# Side-chain changes in a minibinder for a YadA-like protein

The target is a YadA-like family protein from *Providencia stuartii*.

Target sequence: MEDIYRELEPKMSEIDKNTQQAISHNNLHIYDKIDLADKKYHKKHSENVKKLTVLREDFNKAQSENTAHFSQMEKKISKTTKQAYSGIASVAAMSNIPYAMNTRFSLGAGLGNYRNGNAVAVGAQYQIKENVNLRSSVSWNNSDSAVVGAGVAISW

Starting binder sequence: GLREQIAEQEELGMESHMRAVGLALRLQEVKAKIEEEPTPELLAEEEELKRQLKEAAALTAEIAARIAKLQKELAAQEAAESHHN

The two are predicted to dock like this:
């Protein structure tokens, strides 16, 4: 029995040494793999942060440009709306000129208002023949524009 | 007489009205040119045309009021003459 133990003890010690060397070698390899994966992850993370930063900057620029375009469009809409109201006021002014009946010549003026649009108009009506009348009118309004109209009437 | 004064004012009114129409048409032409290519000369012409248009239209309205007053006076004169005959 002692001879077996004496023979086995050196072999068991050699196996233990070889086992610990194999574990140590595998541990170093595992740590190398972990280190490489960590560096690869941080490189990818850095690249993603840069991409997101550029995207954020592009988005902010696009939003700033859109805000400027909307402001310009709001100004154009407000101006166009005022011009439309003023044009309606001009037509109202021209339509309400009370021309005299049965005269060779008639000259008149009118006023118009629609919302924030205001206008004045003057006009003339001329009887070419007993049954033919011509008229023309001009209006100006608070959008700094003029409206001109003309017409002919034939009666029987 | 009153009839002659009315005729004179009617002629002045037609002249003033036709001037206002011409100015308004020219203003529309100038505004269209400004939309294509604004220049200092066109902008100055636009402002002068607006001023002249206001003046011509105001004169036209004033003349129309003078004619209305003269026609009222003529009607009163003719009514008074009918009562004396």
């Amino acid at each position: 029995m002692e001879d077996i133990y004496r023979e086995l003890e050196p072999k068991m010690s050699e196996i233990d040494k070889n086992t610990q060397q194999a574990i140590s070698h595998n541990n170093l390899h595992i740590y190398d793999k972990i280190d490489l994966a960590d560096k690869k992850y941080h490189k990818k993370h850095s690249e993603n942060v840069k991409k997101l930063t550029v995207l954020r900057e592009d988005f902010n620029k696009a939003q700033s440009e859109n805000t400027a375009h909307f402001s310009q469009m709001e100004k154009k809409i407000s101006k166009t709306t005022k011009q439309a109201y003023s044009g309606i006021a001009s037509v109202a002014a021209m339509s309400n000129i009370p021309y005299a009946m049965n005269t060779r010549f008639s000259l008149g003026a009118g006023l118009g208002n629609y919302r924030n649009g205001n206008a004045v108009a003057v006009g003339a009506q001329y009887q070419i023949k007993e049954n033919v009348n011509l008229r023309s009118s001009v209006s100006w309004n608070n959008s700094d524009s003029a409206v001109v109209g003309a017409g002919v009437a034939i009666s029987w | 007489g009153l009839r002659e004064q009315i005729a004179e004012q009617e002629e002045l009114g037609m002249e003033s009205h036709m001037r206002a129409v011409g100015l308004a048409l020219r203003l529309q032409e100038v505004k269209a040119k400004i939309e294509e290519e604004p220049t200092p000369e066109l902008l100055a012409e636009e402002e002068e045309l607006k001023r002249q248009l206001k003046e011509a239209a105001a004169l036209t309205a004033e003349i129309a009021a003078r004619i209305a007053k003269l026609q009222k006076e003529l009607a009163a004169q003719e009514a008074a003459e009918s009562h004396h005959n």

All structures and binding effects here are computed rather than measured, so experiments might show something different.

## The middle of the binder's helices

The first step is V21A, in helix 1. Predicted affinity for the target drops. Val21 lightly touches the target's Ser136 and Val148, while alanine only grazes Val138. The shorter side chain probably leaves space unfilled against the target's strands.

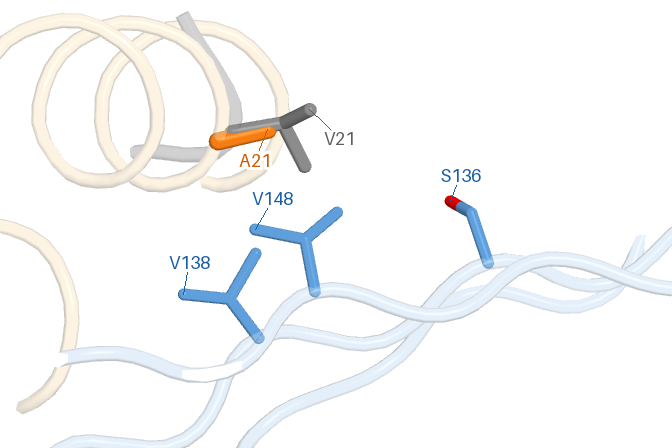
V21A beside the target's Ser136, Val138 and Val148, with the old side chain in gray, the new one in orange and target residues in blue. Throughout, dashed lines are the polar contacts of just the one model drawn; some don't hold up in repeat predictions, and the text doesn't count them.

Next comes T60L, in helix 2 of the unchanged parent. Its predicted effect on binding is strongly unfavorable. Thr60 rests against the target's Leu107 and Val122, but with leucine the binder has no reliable modelled placement. Leucine suits such greasy neighbors chemically, so its extra length is the likelier problem.

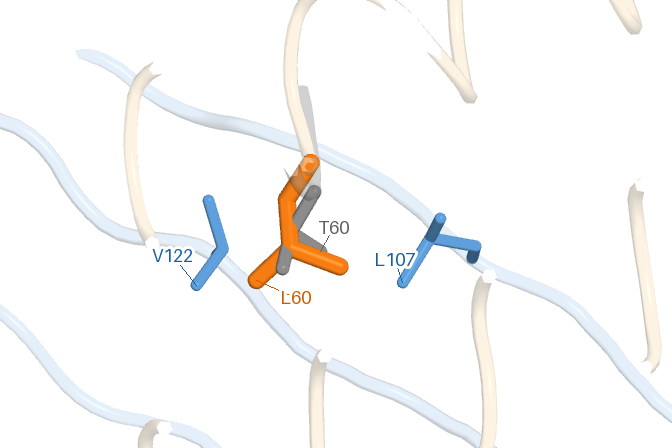
T60L with the target's Leu107 and Val122.

A57D, also in helix 2, leaves a weaker predicted binder. Ala57 lies against the target's Trp140, whereas aspartate only brushes Val122 and Val138. The binder's Lys50 also stops leaning on the target's Asp144. A carboxylate is costly to take out of water, and these nonpolar neighbors presumably offer little in return.

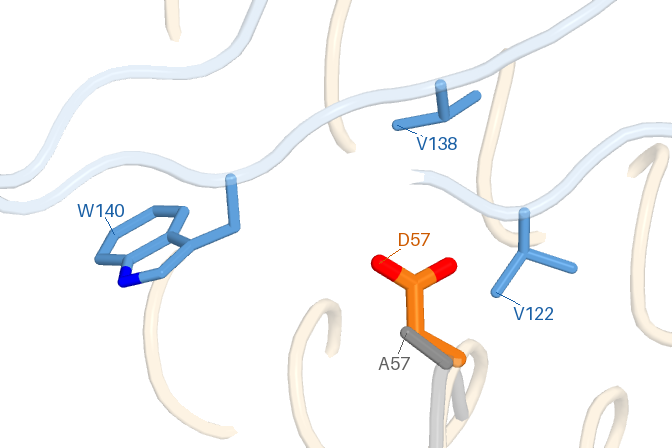
A57D with the target's Val122, Val138 and Trp140.

The following step pairs A20P with K54L. I'd call the pair a heavy loss for predicted binding. In the parent, Ala20 just reaches the target's Val138 and Lys54 lies along Trp140; the variant cannot be placed with confidence. Proline may disrupt helix 1, and leucine may fit the tryptophan less well than lysine's flexible chain, but the two effects cannot be separated.

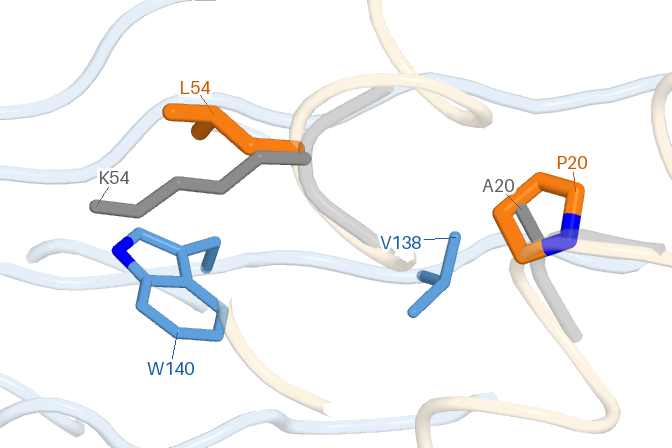
A20P and K54L with the target's Val138 and Trp140.

## Along the target's strands

With V21F and A24G together, predicted binding improves. Where Val21 only skimmed the target's Ser136 and Val148, Phe21 sits firmly against both and against Ser137. Gly24 keeps alanine's faint contacts with the target's Val138, Ala146 and Val148. The ring plausibly fills available space, which agrees with the loss on shrinking residue 21, and glycine may allow a closer approach. Neither mutation is tested alone, so they share the credit, and both enter the new parent.

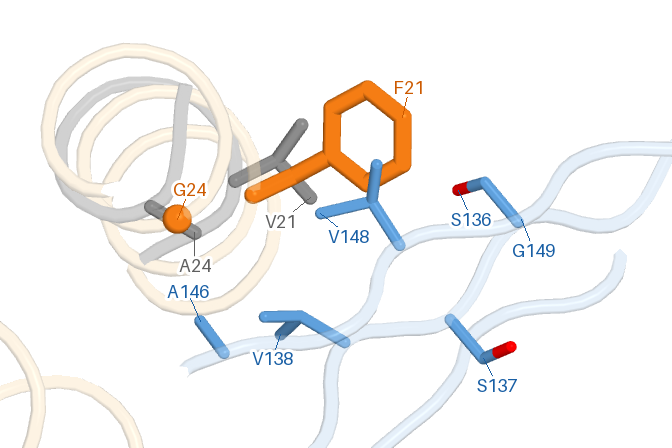
V21F and A24G with the target's Ser136, Ser137, Val138, Ala146, Val148 and Gly149.

After I63V, in helix 2, predicted affinity is essentially unchanged. Both side chains meet the target's Leu107, so isoleucine's extra carbon seems to matter little. The parent keeps Ile63.

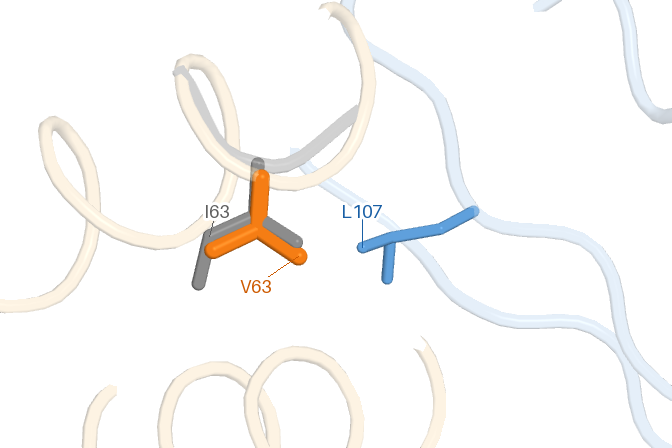
I63V with the target's Leu107.

A57D now returns, accompanied by A64E. The computed effect on binding is severely unfavorable. The parent's helix 2 presents small, nonpolar alanines here, with Ala64 against the target's Leu107, and the variant has no dependable binding mode. Two acids facing a hydrophobic surface are a likely cause. A57D alone did less harm in the earlier parent, which suggests that Glu64 adds to the damage without establishing it.

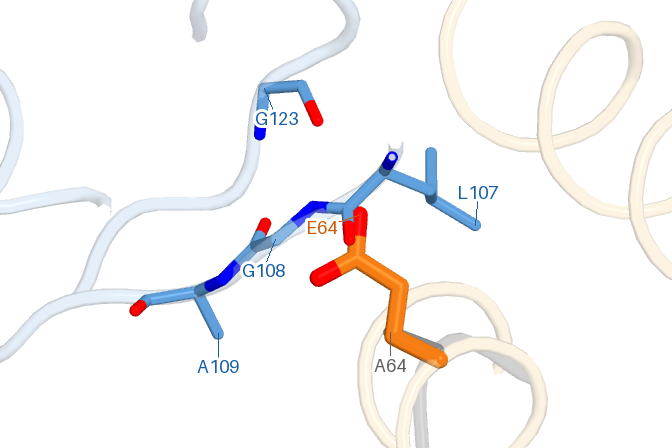
A64E, with the variant laid onto the earlier design's pose, near the target's Leu107, Gly108, Ala109 and Gly123.

H17T with Q28N, both in helix 1, gives a binder predicted to be weaker. His17 contacts the target's Gly123, Ala124 and Ser137 and hydrogen-bonds to Ser136, including its backbone. Threonine keeps only Gly123 and Ala124. Asn28 preserves glutamine's hydrogen bond to the backbone of the target's Ala146.

Elsewhere, the binder's Phe21 trades the target's Ser137 for Ala150, and its Ala64 loses Leu107. The missing histidine bonds are the most visible explanation, although Q28N may contribute. Neither mutation is kept.

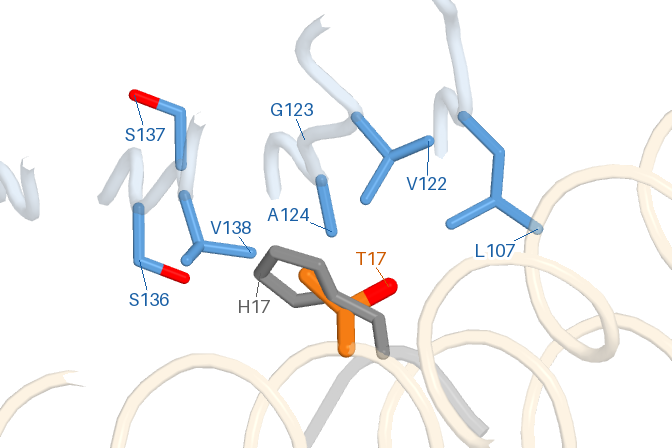
H17T with the target's Leu107, Val122, Gly123, Ala124, Ser136, Ser137 and Val138.

## Around the target's Trp140, Val122 and Val138

I'd rate L27M, in helix 1, as neutral for predicted binding. Leu27 hardly reaches the target's Ala146, while the longer methionine settles against both Ala146 and Trp140. The contacts do not explain why this brings no gain, and Leu27 stays.

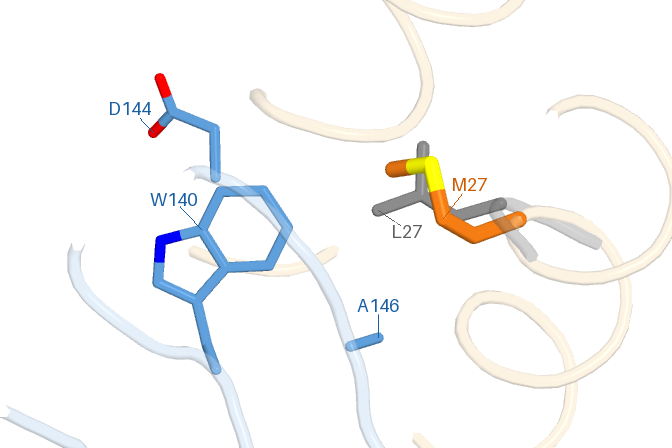
L27M with the target's Trp140, Asp144 and Ala146.

Modelled binding after A61I, in helix 2, remains comparable. Isoleucine turns alanine's slight contacts with the target's Ala109 and Val122 into close ones, and the binder's Ala57 also comes to rest on Val122. There seems to be room for a larger hydrophobic group but little reward for it, so the parent retains Ala61.

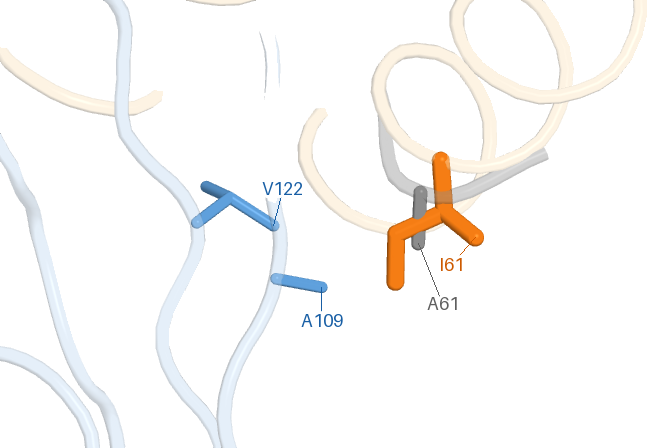
A61I with the target's Ala109 and Val122.

The next step combines A20V in helix 1 and L53F in helix 2. Predicted affinity is reduced. Val20 presses on the target's Val138, and Phe53 on Val138, Trp140 and Ala146, all of which the old residues only grazed. The binder's Phe21 also gains Val138 but loses Ser137, and its Leu25 loses Val148. Added bulk around the target's Val138 may push helix 1 away from its other partners, though neither mutation can be singled out. The pair is discarded.

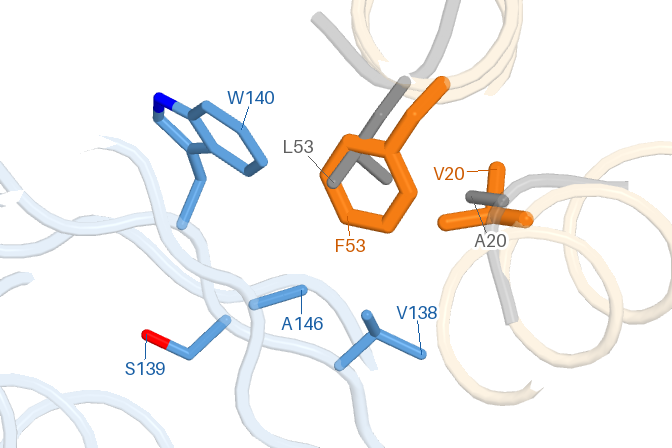
L53F and A20V with the target's Val138, Ser139, Trp140 and Ala146.

The predicted effect of G24L is a steep loss of binding. Gly24 faces the target's Val138, Ala146 and Val148, and with leucine there no convincing complex emerges. Both alanine and glycine fit at this position, so their light contacts probably mark a gap too narrow for a large side chain.

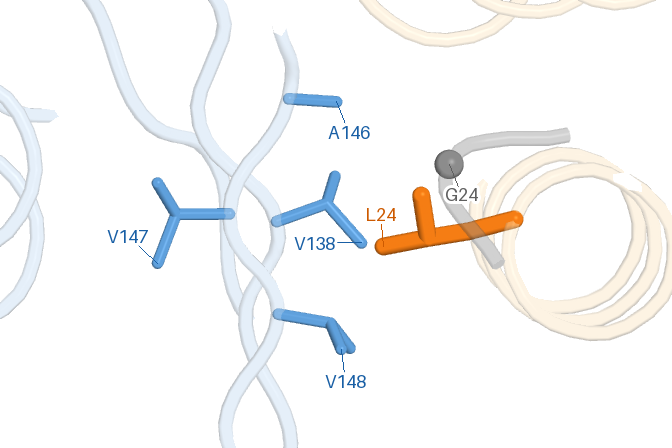
G24L with the target's Val138, Ala146, Val147 and Val148.

## The edges and center of the interface

K31Q, farther along helix 1, makes the binder a stronger one in the prediction. Lys31 hydrogen-bonds to the backbone of the target's Asp144 and leans on Ser145. Glutamine keeps the bond and gives up the serine contact. A neutral amide may serve a backbone partner at a lower cost in lost hydration than a charged amine, but the contacts alone do not explain the gain. Gln31 joins the parent.

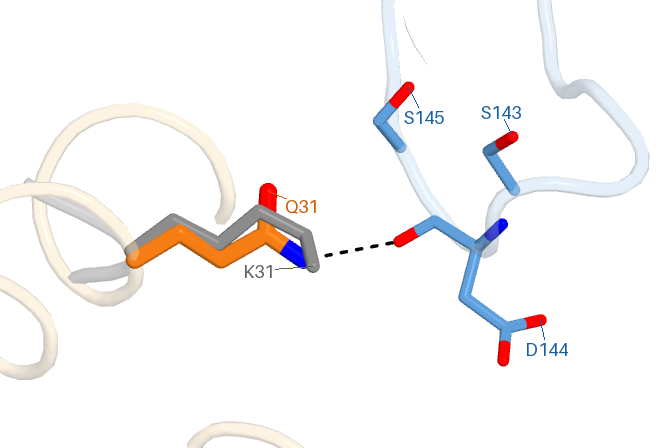
K31Q with the target's Ser143, Asp144 and Ser145.

I'd call E10D, near the start of helix 1, neutral for expected binding. Either acid lies against the target's Phe105, although with aspartate the binder's Met14 loses contact with the target's Tyr126. This edge appears to tolerate a shorter side chain. Glu10 remains.

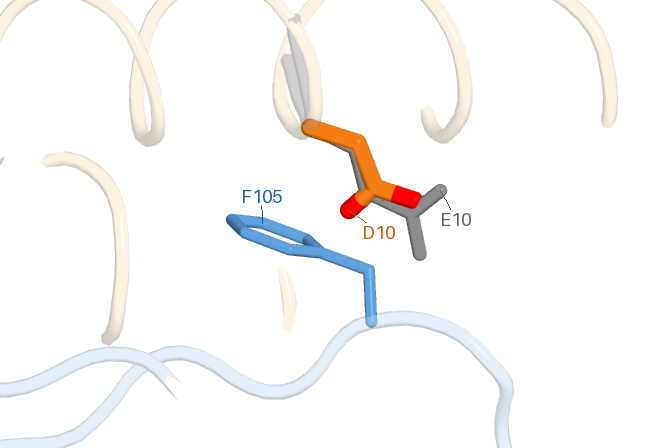
E10D with the target's Phe105.

Predicted binding deteriorates sharply after A20R. Ala20 sits just within reach of the target's Val138, and the arginine variant finds no trustworthy placement. A long, charged side chain probably has neither room nor a partner there. The losses with proline and valine are also consistent with a preference for alanine, though each came with another mutation.

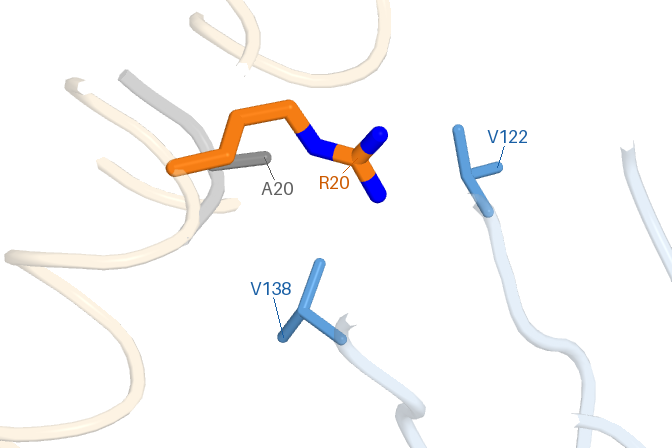
A20R with the target's Val122 and Val138.

After A57M, predicted affinity rises. In this parent, Ala57 makes only glancing contact with the target's Val122. Methionine spreads across Val120, Ala121 and Val122 on one strand and Val138, Ser139 and Trp140 on another, while the binder's Lys50 stops resting against the target's Asp144. A flexible, nonpolar chain seems well matched to this patch, which would also explain why aspartate fares poorly. Met57 is kept.

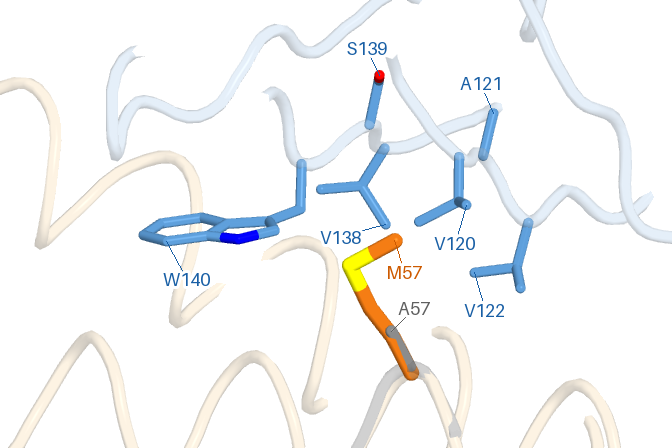
A57M with the target's Val120, Ala121, Val122, Val138, Ser139 and Trp140.

## What the target asks of a binder

The best design carries V21F, A24G, K31Q and A57M. It is predicted to bind far better than the starting design, and its interface is modelled with confidence.

Final binder sequence: GLREQIAEQEELGMESHMRAFGLGLRLQEVQAKIEEEPTPELLAEEEELKRQLKEAMALTAEIAARIAKLQKELAAQEAAESHHN

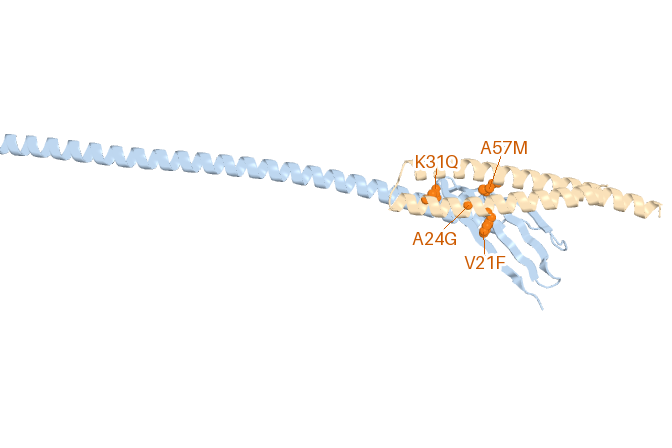
The final complex, with the target in pale blue, the binder in pale orange and side chains that differ from the start as orange spheres.

The predictions favor two helices lying across the target's strands, with nonpolar bulk in selected places. On the binder, they favor methionine at 57, spanning the target's Val122 and Trp140, and phenylalanine at 21 paired with glycine at 24. Around these, the binder's Leu27, Lys50, Leu53 and Lys54 meet the target's Trp140, and Leu25 meets Val148. Its Thr60, Ile63 and Ala64 cover the target's Leu107, while Glu10 and Met14 cover Phe105.

The favored polar contacts are hydrogen bonds that reach the target's backbone: from the binder's His17 to Ser136, Gln28 to Ala146, and Gln31 to Asp144. Binder positions 10, 27, 61 and 63 accept the substitutions tried with little predicted change.

The predictions argue against large side chains at binder positions 20 and 24, leucine at 60, alanine at 21, and acid at 57 and possibly 64. They also caution against adding bulk at 20 and 53 together. Extra contact appears to help only where there is room for it and the rest of the interface stays seated.